User: The target is thymidylate kinase from Actinomycetes: MRGCVLTGVWGAGKTSIYQRLAAQLIAQGCQSLITLPQAATLTTHTYAPGTPAKHAATIHSWLNNLTEFLEDLDHRFTSSSLPHHRFAGAWTPTCLLEGLGFDVPVYRLPLPRQSLIGIEHRLAAIRLRLVMLRVPTQQIFVRCIESTRVHRGPKWAAYVDSFGLNDAARTRYVEHAQDRLLRWAKTSPLPLHVLEVDTDDWDDHARALSDLITTPSQATRHQRHPTAPTPATDAHSPRASTGP
The starting nanobody is: EVQLVESGGGLVQPGGSLRLSCAASRFLSNFLLLYWVRQAPGKGLEWVSEISGSGGETKYPDSVKGRFTISRDNAKNTLYLQMNSLRPEDTAVYYCAAKLRLVDITRGQEDFTYRGQGTLVTVSS

Predicted starting complex, target first:
């Protein structure tokens, strides 16, 4: 299959890009589209009073069930004649998934990094990519704090205000969350792409991702190219989605 | 892989005009910013024009404002710099540059910014 996990800090523009990306894929003739926004993944919610261990178990169970479904869907498609059909481009299963296990470093969820690596390997094996939205440091206050306070409900405004005693502290809190997310994402077996959200040209941002997703990906491309030490190397550089 | 290839440099007389071209290996909308920089002999890089990847906004420093015009042709994936009323102090190597919208970290692409090989402009009588 094809698609991405879309991740970023609060106010990075995930919803703006997600909605436009889905619309552009449909306009290009995609007929097999699965979209799970962050609200549908529910990784940040606790359904009952419980321990961090119970919350972690709930997230693991959900991620495993979703991954099994996507693996079964991919296998049914790849084992059929449909990949060789003249309409294969329209019928290829395409997934847009928001957050998932990458909510852990953003929301400080009670899961160790190591517990998610297996899920991420399975998602990489079905040719999903990781796309991280990056907010420039000078825009973090306006995009992540002020915009959330103005344009989201009172619950989200109160949540963002809890990041610190003043807006400078809240801005640093979000900056640190973005740095944690990037470090976390760099250790993933998913092919990592970073989108710089420097401008409000959301349609062009979404088109860059649409072009990325619809470009054929090879399984060896989701492996990090090992940087060889000077005396010994495992220096293989696979190709990513580099053609138009 | 981002490739930027400049052309159109040469020798011109003071008061003359020249148009530089920059062919990009990607759609221009894949860039956040496209711009021209120059390096005079023995000097550092100087910014001389900028256009947004969407094409709506242009910027110029006072040293070239009113004489230089940045433009783009999306169908040809080409950036232009029209230079008019050229002066001897405009003599430099001119580079096309771009800031990417999207980078492939897994392939070791960590820089958002790319620059071409440059084209020499000499303004001399």
């Amino acid at each position: 299959m094809r698609g991405c996990v879309l991740t970023g800090v609060w106010g990075a523009g995930k919803t703006s890009i997600y909605q436009r990306l889905a619309a552009q894929l449909i306009a290009q003739g995609c007929q097999s589209l699965i979209t799970l926004p962050q609200a549908a993944t529910l990784t940040t919610h606790t359904y009952a009073p419980g321990t961090p261990a119970k919350h972690a178990a709930t997230i693991h169970s959900w991620l495993n069930n979703l991954t099994e479904f996507l693996e079964d869907l991919d296998h049914r498609f790849t084992s059929s004649s449909l990949p060789h059909h003249r309409f294969a481009g329209a019928w290829t299963p395409t997934c847009l998934l928001e957050g998932l296990g990458f909510d852990v470093p953003v929301y400080r969820l009670p899961l160790p990094r190591q517990s998610l690596i297996g899920i991420e390997h399975r998602l990489a094996a079905i040719r999903l990519r990781l796309v991280m939205l990056r907010v420039p440091t000078q825009q973090i206050f306006v995009r992540c704090i002020e915009s959330t306070r103005v344009h989201r409900g009172p619950k989200w405004a109160a949540y963002v205000d809890s990041f610190g005693l003043n807006d400078a502290a809240r801005t640093r809190y979000v900056e640190h969350a973005q740095d944690r997310l990037l470090r976390w994402a760099k250790t993933s077996p998913l092919p990592l792409h970073v989108l710089e959200v420097d401008t409000d040209d959301w349609d062009d941002h979404a088109r860059a991702l649409s072009d990325l997703i619809t470009t054929p990906s090879q399984a060896t491309r989701h492996q990090r190219h090992p940087t060889a030490p000077t005396p010994a190397t495992d220096a293989h550089s696979p190709r990513a989605s580099t053609g138009p | 892989e981002v490739q930027l290839v400049e052309s159109g440099g040469g020798l011109v007389q003071p008061g003359g005009s020249l148009r530089l071209s920059c062919a990009a290996s990607r759609f221009l909308s894949n860039f956040l910013l496209l711009y021209w920089v120059r390096q005079a002999p023995g000097k550092g890089l100087e910014w001389v024009s900028e256009i947004s990847g969407s094409g709506g906004e242009t910027k110029y420093p006072d040293s070239v404002k009113g004489r230089f015009t940045i433009s783009r042709d999306n169908a040809k994936n080409t950036l232009y710099l029209q230079m008019n009323s050229l002066r001897p102090e405009d003599t430099a190597v001119y580079y096309c540059a771009a800031k990417l919208r999207l980078v492939d970290i897994t392939r070791g692409q960590e820089d958002f910014t790319y620059r071409g090989q440059g084209t020499l402009v000499t303004v001399s009588s």
Where do they meet?

Model: The binder's CDR3 runs along the target strand L192 to E196, pairing backbone to backbone. Nearby, the target offers a leucine patch (L195, L209, L212) and an acidic cluster (E196, D198, D201, D204). Numbering is sequential along each chain rather than by an antibody scheme, so residues above 125 are always the target's. All structures and binding calls here are predicted, not measured.

User: Take the best design so far as the parent sequence each time. Report the expected binding outcome of L102N with I105D.

Model: Likely greatly impaired, so the parent sequence stays. There, L102 rests on the leucine patch and I105 against target K186, L192 and V194. The variant has no reliable pose, plausibly because polar side chains are costly to bury on these largely nonpolar surfaces.

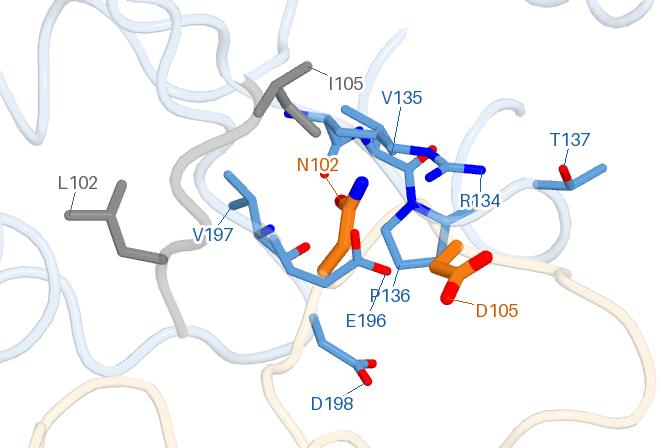
L102N and I105D are overlaid on the parent's pose near target E196 and D198, with old side chains gray, new ones orange and target residues blue. In every panel, a dashed line is a polar contact in that particular model; the discussion ignores those that don't recur across predictions.

User: Does S29P with R107G lose or gain affinity?

Model: It is predicted to lose a great deal. S29 only grazes target D204 and R107 has no stable partner, yet the variant cannot be placed with confidence. The contacts don't explain this; proline and glycine may alter the loops' shapes.

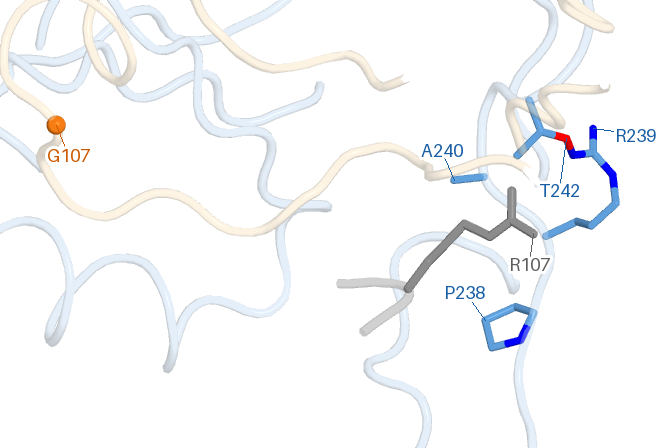
R107G is overlaid on the parent's pose near target P238 and R239.

User: What's the verdict on V103N, D104V, T106M and F112L together?

Model: Unfavorable: weaker predicted binding. In the parent sequence, these residues line target P191, H193, V194 and E196, with V103 and T106 hydrogen-bonding to the strand. No dependable pose emerges, and the four mutations cannot be judged separately.

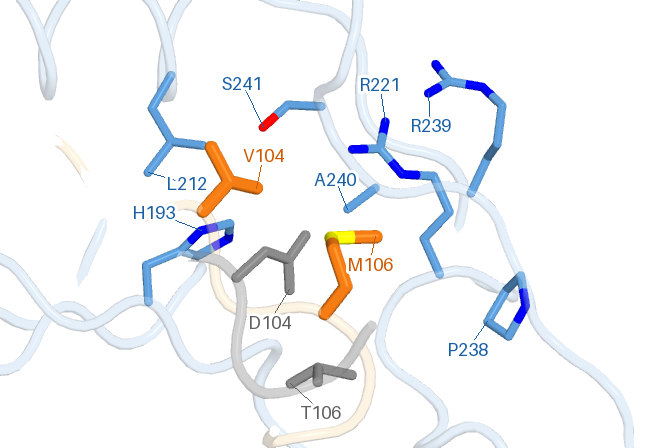
T106M and D104V are overlaid on the parent's pose near target H193 and L212.

User: Say what K99Y with L102S does to the interaction.

Model: It is expected to loosen it sharply. Tyrosine cannot replace K99's salt bridges to target E196 and D198, and serine is too small and polar to cover the leucine patch as L102 does. Either could explain why no convincing complex forms.

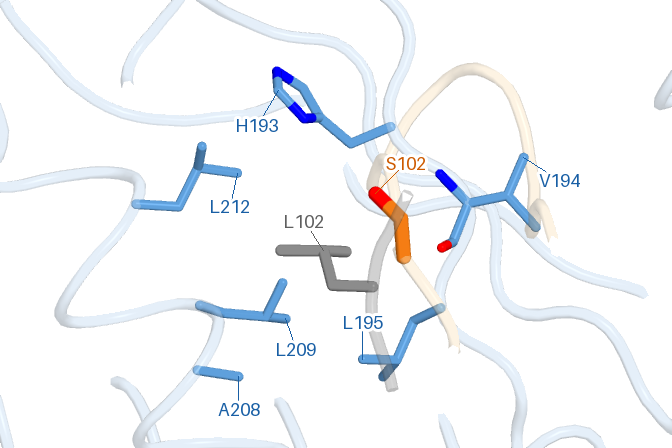
L102S is overlaid on the parent's pose near target L195, L209 and L212.

User: Should I prioritize S29A with N30G?

Model: No particular reason; predicted binding is about unchanged, and the parent sequence stays. A29 brushes target D204 as serine does, while G30 gives up faint contacts with A208 and D211. The pose shifts, bringing binder L33 against target R239. Both mutated side chains seem peripheral.

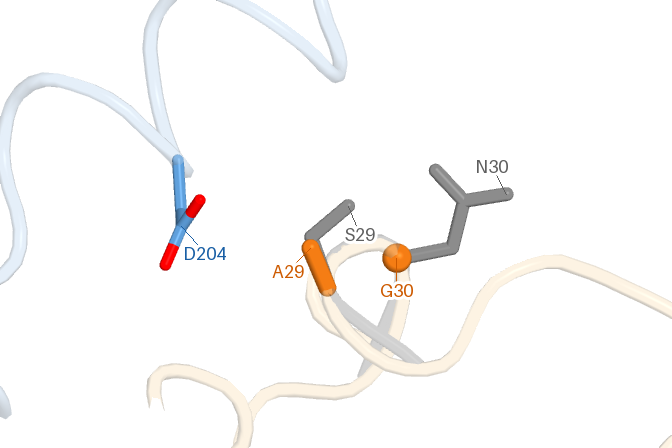
S29A and N30G appear near target D204, with the old binder overlaid on the new pose.

User: Report the expected outcome of V103P with D104N.

Model: Likely severely impaired, with no trustworthy pose. In the parent sequence, V103 pairs with the backbone of target V194, and D104 lies against H193. Proline lacks an amide hydrogen and could break the pairing, though it isn't tested alone.

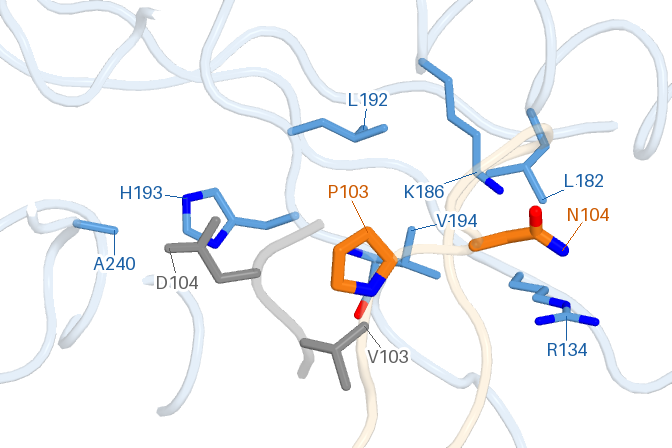
V103P and D104N are overlaid on the parent's pose near target H193 and V194.

User: Does L32Q with I105V lose or gain affinity?

Model: It gains predicted affinity and becomes the parent sequence. L32 simply leans on target E196 and D198. In a shifted pose, Q32 hydrogen-bonds to their backbones and to T199, and touches H205. V105 keeps isoleucine's contacts, and binder Y35 meets target P231. Glutamine's amide is a plausible source of the gain, but valine may contribute.

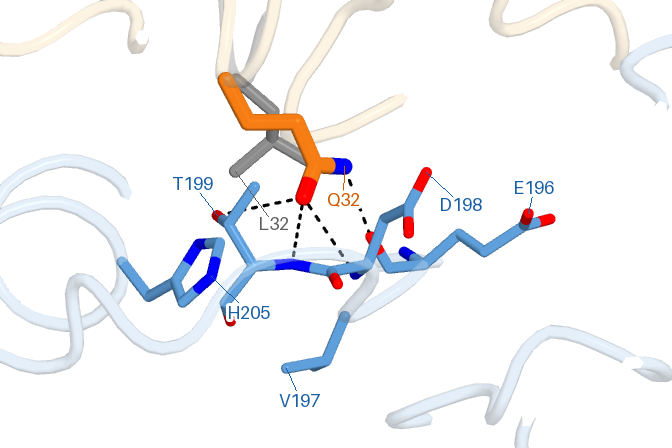
L32Q appears near target E196, D198 and T199, with the old binder overlaid on the new pose.

User: What's the verdict on Q32L with D104N?

Model: Unfavorable: weaker modelled binding. Leucine gives up Q32's hydrogen bonds and touches only target E196, while N104 stays against H193. The pose shifts and binder Y35 leaves target P231. The lost hydrogen bonds seem the likeliest cost.

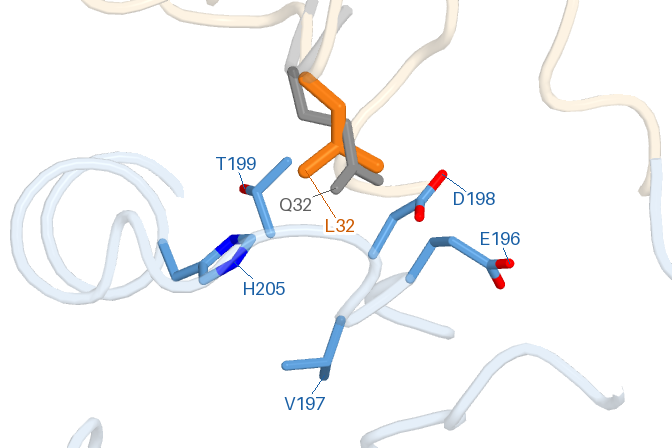
Q32L is shown with target E196, D198, T199 and H205.

User: Say what Q32L with K99I does to the interaction.

Model: It loosens it greatly in the prediction. Q32's hydrogen bonds again give way to simple packing, and I99 has no lasting contact where lysine bridges to target E196 and D198. The steeper fall suggests that positive charge matters beside these acids.

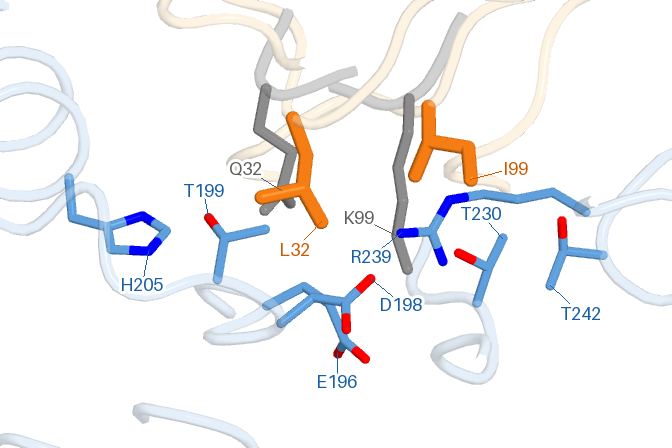
Q32L and K99I are shown with target E196, D198 and T199.

User: Should I prioritize Q32T, S54K, R101L and V103W together?

Model: No; predicted binding falls steeply, and the pose is unresolved. Leucine cannot make R101's salt bridges to target D201 and D204, and threonine may not reach Q32's partners. S54 only skims D204, while V103 pairs with V194, where tryptophan adds bulk. No single cause can be isolated.

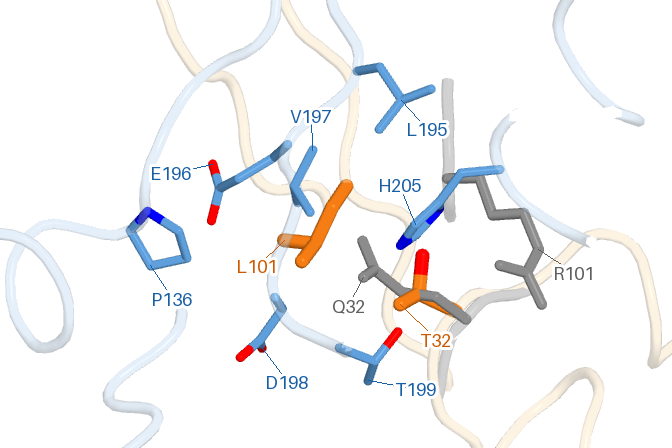
R101L and Q32T are overlaid on the parent's pose near target E196, D198 and H205.

User: Report the expected outcome of D104T with R107E.

Model: Likely impaired. T104 adds a hydrogen bond to target H193, but E107 loses arginine's contact with Q218. As the pose shifts, binder Q32 also lets go of H205 and the T199 backbone. These losses apparently outweigh the new bond.

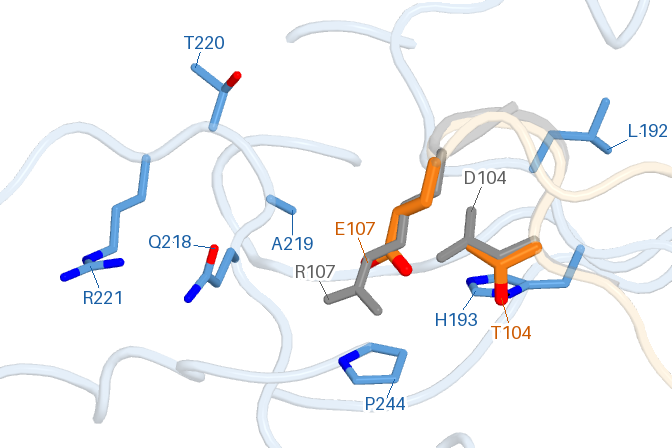
R107E and D104T are shown with target H193, Q218 and R221.

User: Does E50Y with R101F lose or gain affinity?

Model: It loses predicted affinity. Y50 forfeits glutamate's salt bridge to target R239. F101 lies against D204, H205 and A208, but lacks arginine's salt bridges and its hydrogen bonds to E196 and H205. Binder Q32 loses contacts too. Aromatic rings seem poor substitutes for these charge pairs.

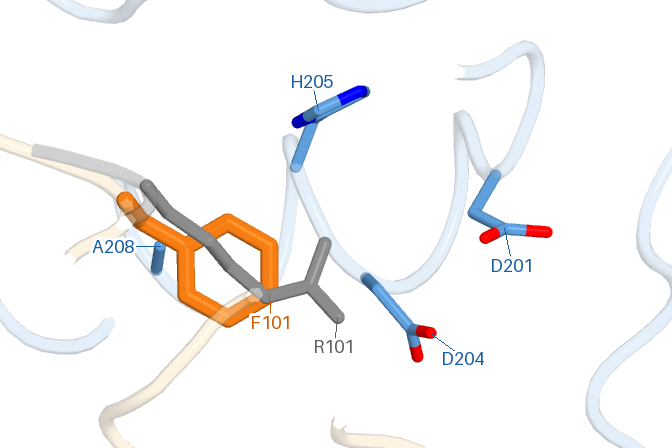
R101F is shown with target D201, D204, H205 and A208.

User: What's the verdict on V103Y, D104N, D111G and T113V together?

Model: Favorable: stronger predicted binding, making this the parent sequence. Y103 keeps the backbone bond to target V194, adds packing against V194 and E196, and hydrogen-bonds to E196. N104 gains a hydrogen bond to H193. G111 and V113 only graze P229, replacing D111's faint contacts and T113's packing against T230.

The pose shifts, settling binder R101 against L195 and E196, while Q32 loses its hydrogen bonds. Fuller coverage of the strand may explain the gain, though no mutation is isolated.

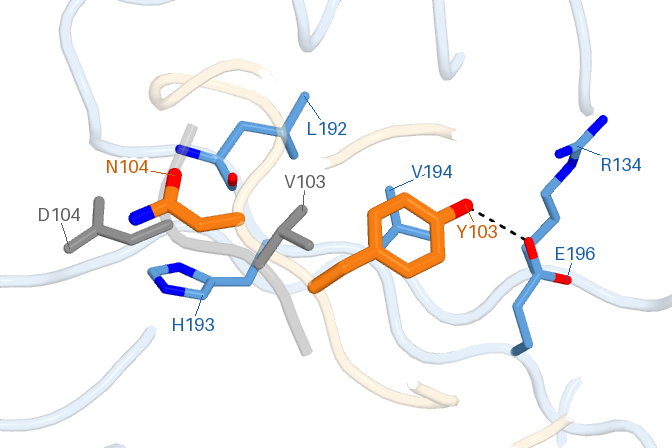
V103Y and D104N are shown with target H193, V194 and E196.

User: Say what L102E with Y114D does to the interaction.

Model: It is predicted to loosen it drastically, leaving no credible pose. L102 nestles among target L195, A208, L209 and L212, whereas Y114 has no regular partner. Burying a charge in that patch is the likely problem, although Y114D could disturb the loop.

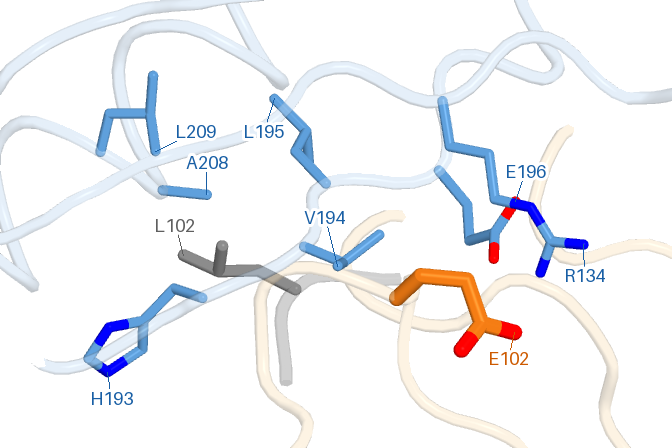
L102E is overlaid on the parent's pose near target L195, A208 and L209.

User: Should I prioritize Q32L with F112K?

Model: Yes; predicted binding rises, and this becomes the parent sequence. Q32 by now merely touches target E196, so leucine sacrifices no hydrogen bonds and reaches both E196 and D198 in a shifted pose. K112 loses phenylalanine's contacts with T227 and P229 and makes no stable new ones. The contacts don't readily explain the gain; added positive charge might suit the acidic site.

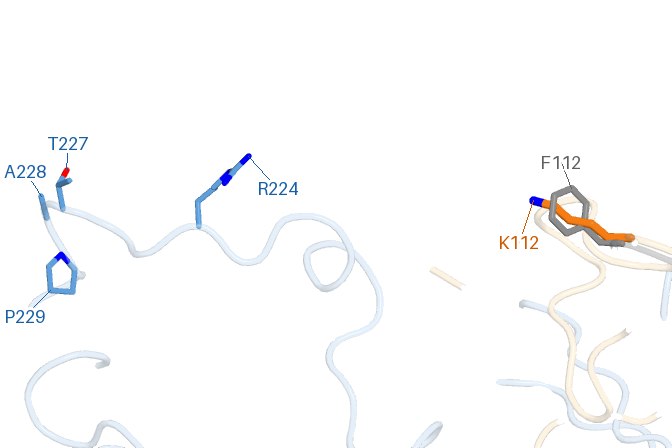
F112K is shown with target T227, A228 and P229.

User: Report the expected outcome of N104T with V105M.

Model: Likely impaired. T104 retains the hydrogen bond to target H193, and M105 keeps valine's contacts with K186, L192 and V194. However, neighboring binder T106 loses its hydrogen bonds to L192, suggesting that the pair disturbs this end of the strand pairing.

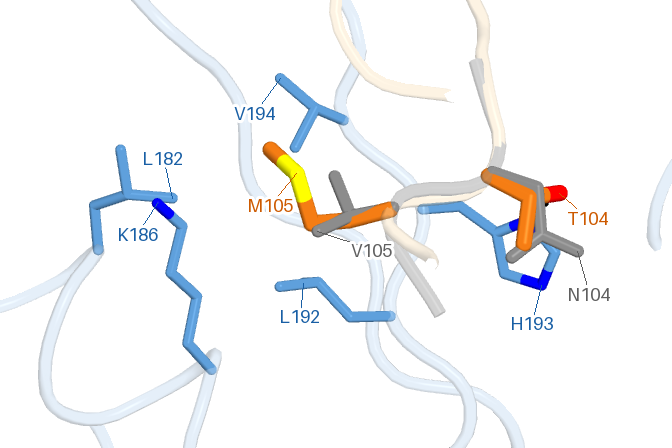
V105M and N104T are shown with target K186, L192, H193 and V194.

User: Does Y103L with N104T lose or gain affinity?

Model: It is expected to lose heavily. L103 keeps the backbone bond to target V194 but loses tyrosine's packing there and its hydrogen bond to E196. T104 still holds H193. The pose shifts, binder R101 trades D198 for D201, and T106 loses a backbone bond to L192. Since the previous design shares N104T, the larger drop suggests that tyrosine matters.

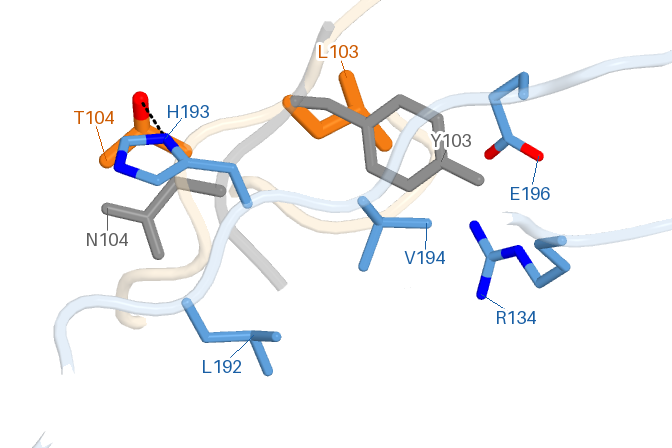
Y103L and N104T appear near target H193, V194 and E196, with the old binder overlaid on the new pose.

User: Which design is best overall?

Model: The predictions favor this sequence: EVQLVESGGGLVQPGGSLRLSCAASRFLSNFLLLYWVRQAPGKGLEWVSEISGSGGETKYPDSVKGRFTISRDNAKNTLYLQMNSLRPEDTAVYYCAAKLRLYNVTRGQEGKVYRGQGTLVTVSS
It carries V103Y, D104N, I105V, D111G, F112K and T113V, with position 32 back to leucine. Its predicted binding is far better than the starting nanobody's, and its interface is modelled confidently.

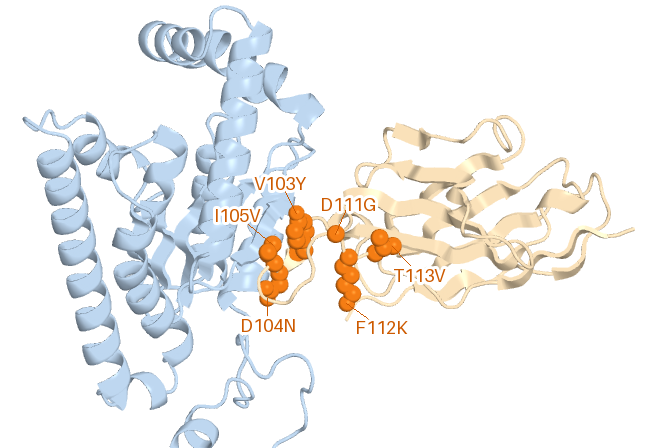
The final complex shows the target in pale blue and the binder in pale orange, with side chains that differ from the start as orange spheres.

User: What does this target want from a binder?

Model: The predictions favor a CDR3 whose residues 101 to 106 pair with the target strand. They favor arginine at 101 beside the acids, leucine at 102 on the hydrophobic patch, and tyrosine at 103 across V194 and E196. Asparagine at 104 suits H193, a compact nonpolar residue fits at 105, and T106 holds the L192 backbone. Position 32 takes leucine or glutamine depending on the pose, and K99 seems worth keeping, although its salt bridges are absent from the final model.

Because the mutations come in groups, these preferences are inferences. The predictions argue against polar or charged residues at 102, proline at 103, threonine at 104, aspartate at 105, and removing positive charge at 99, 101 or 107.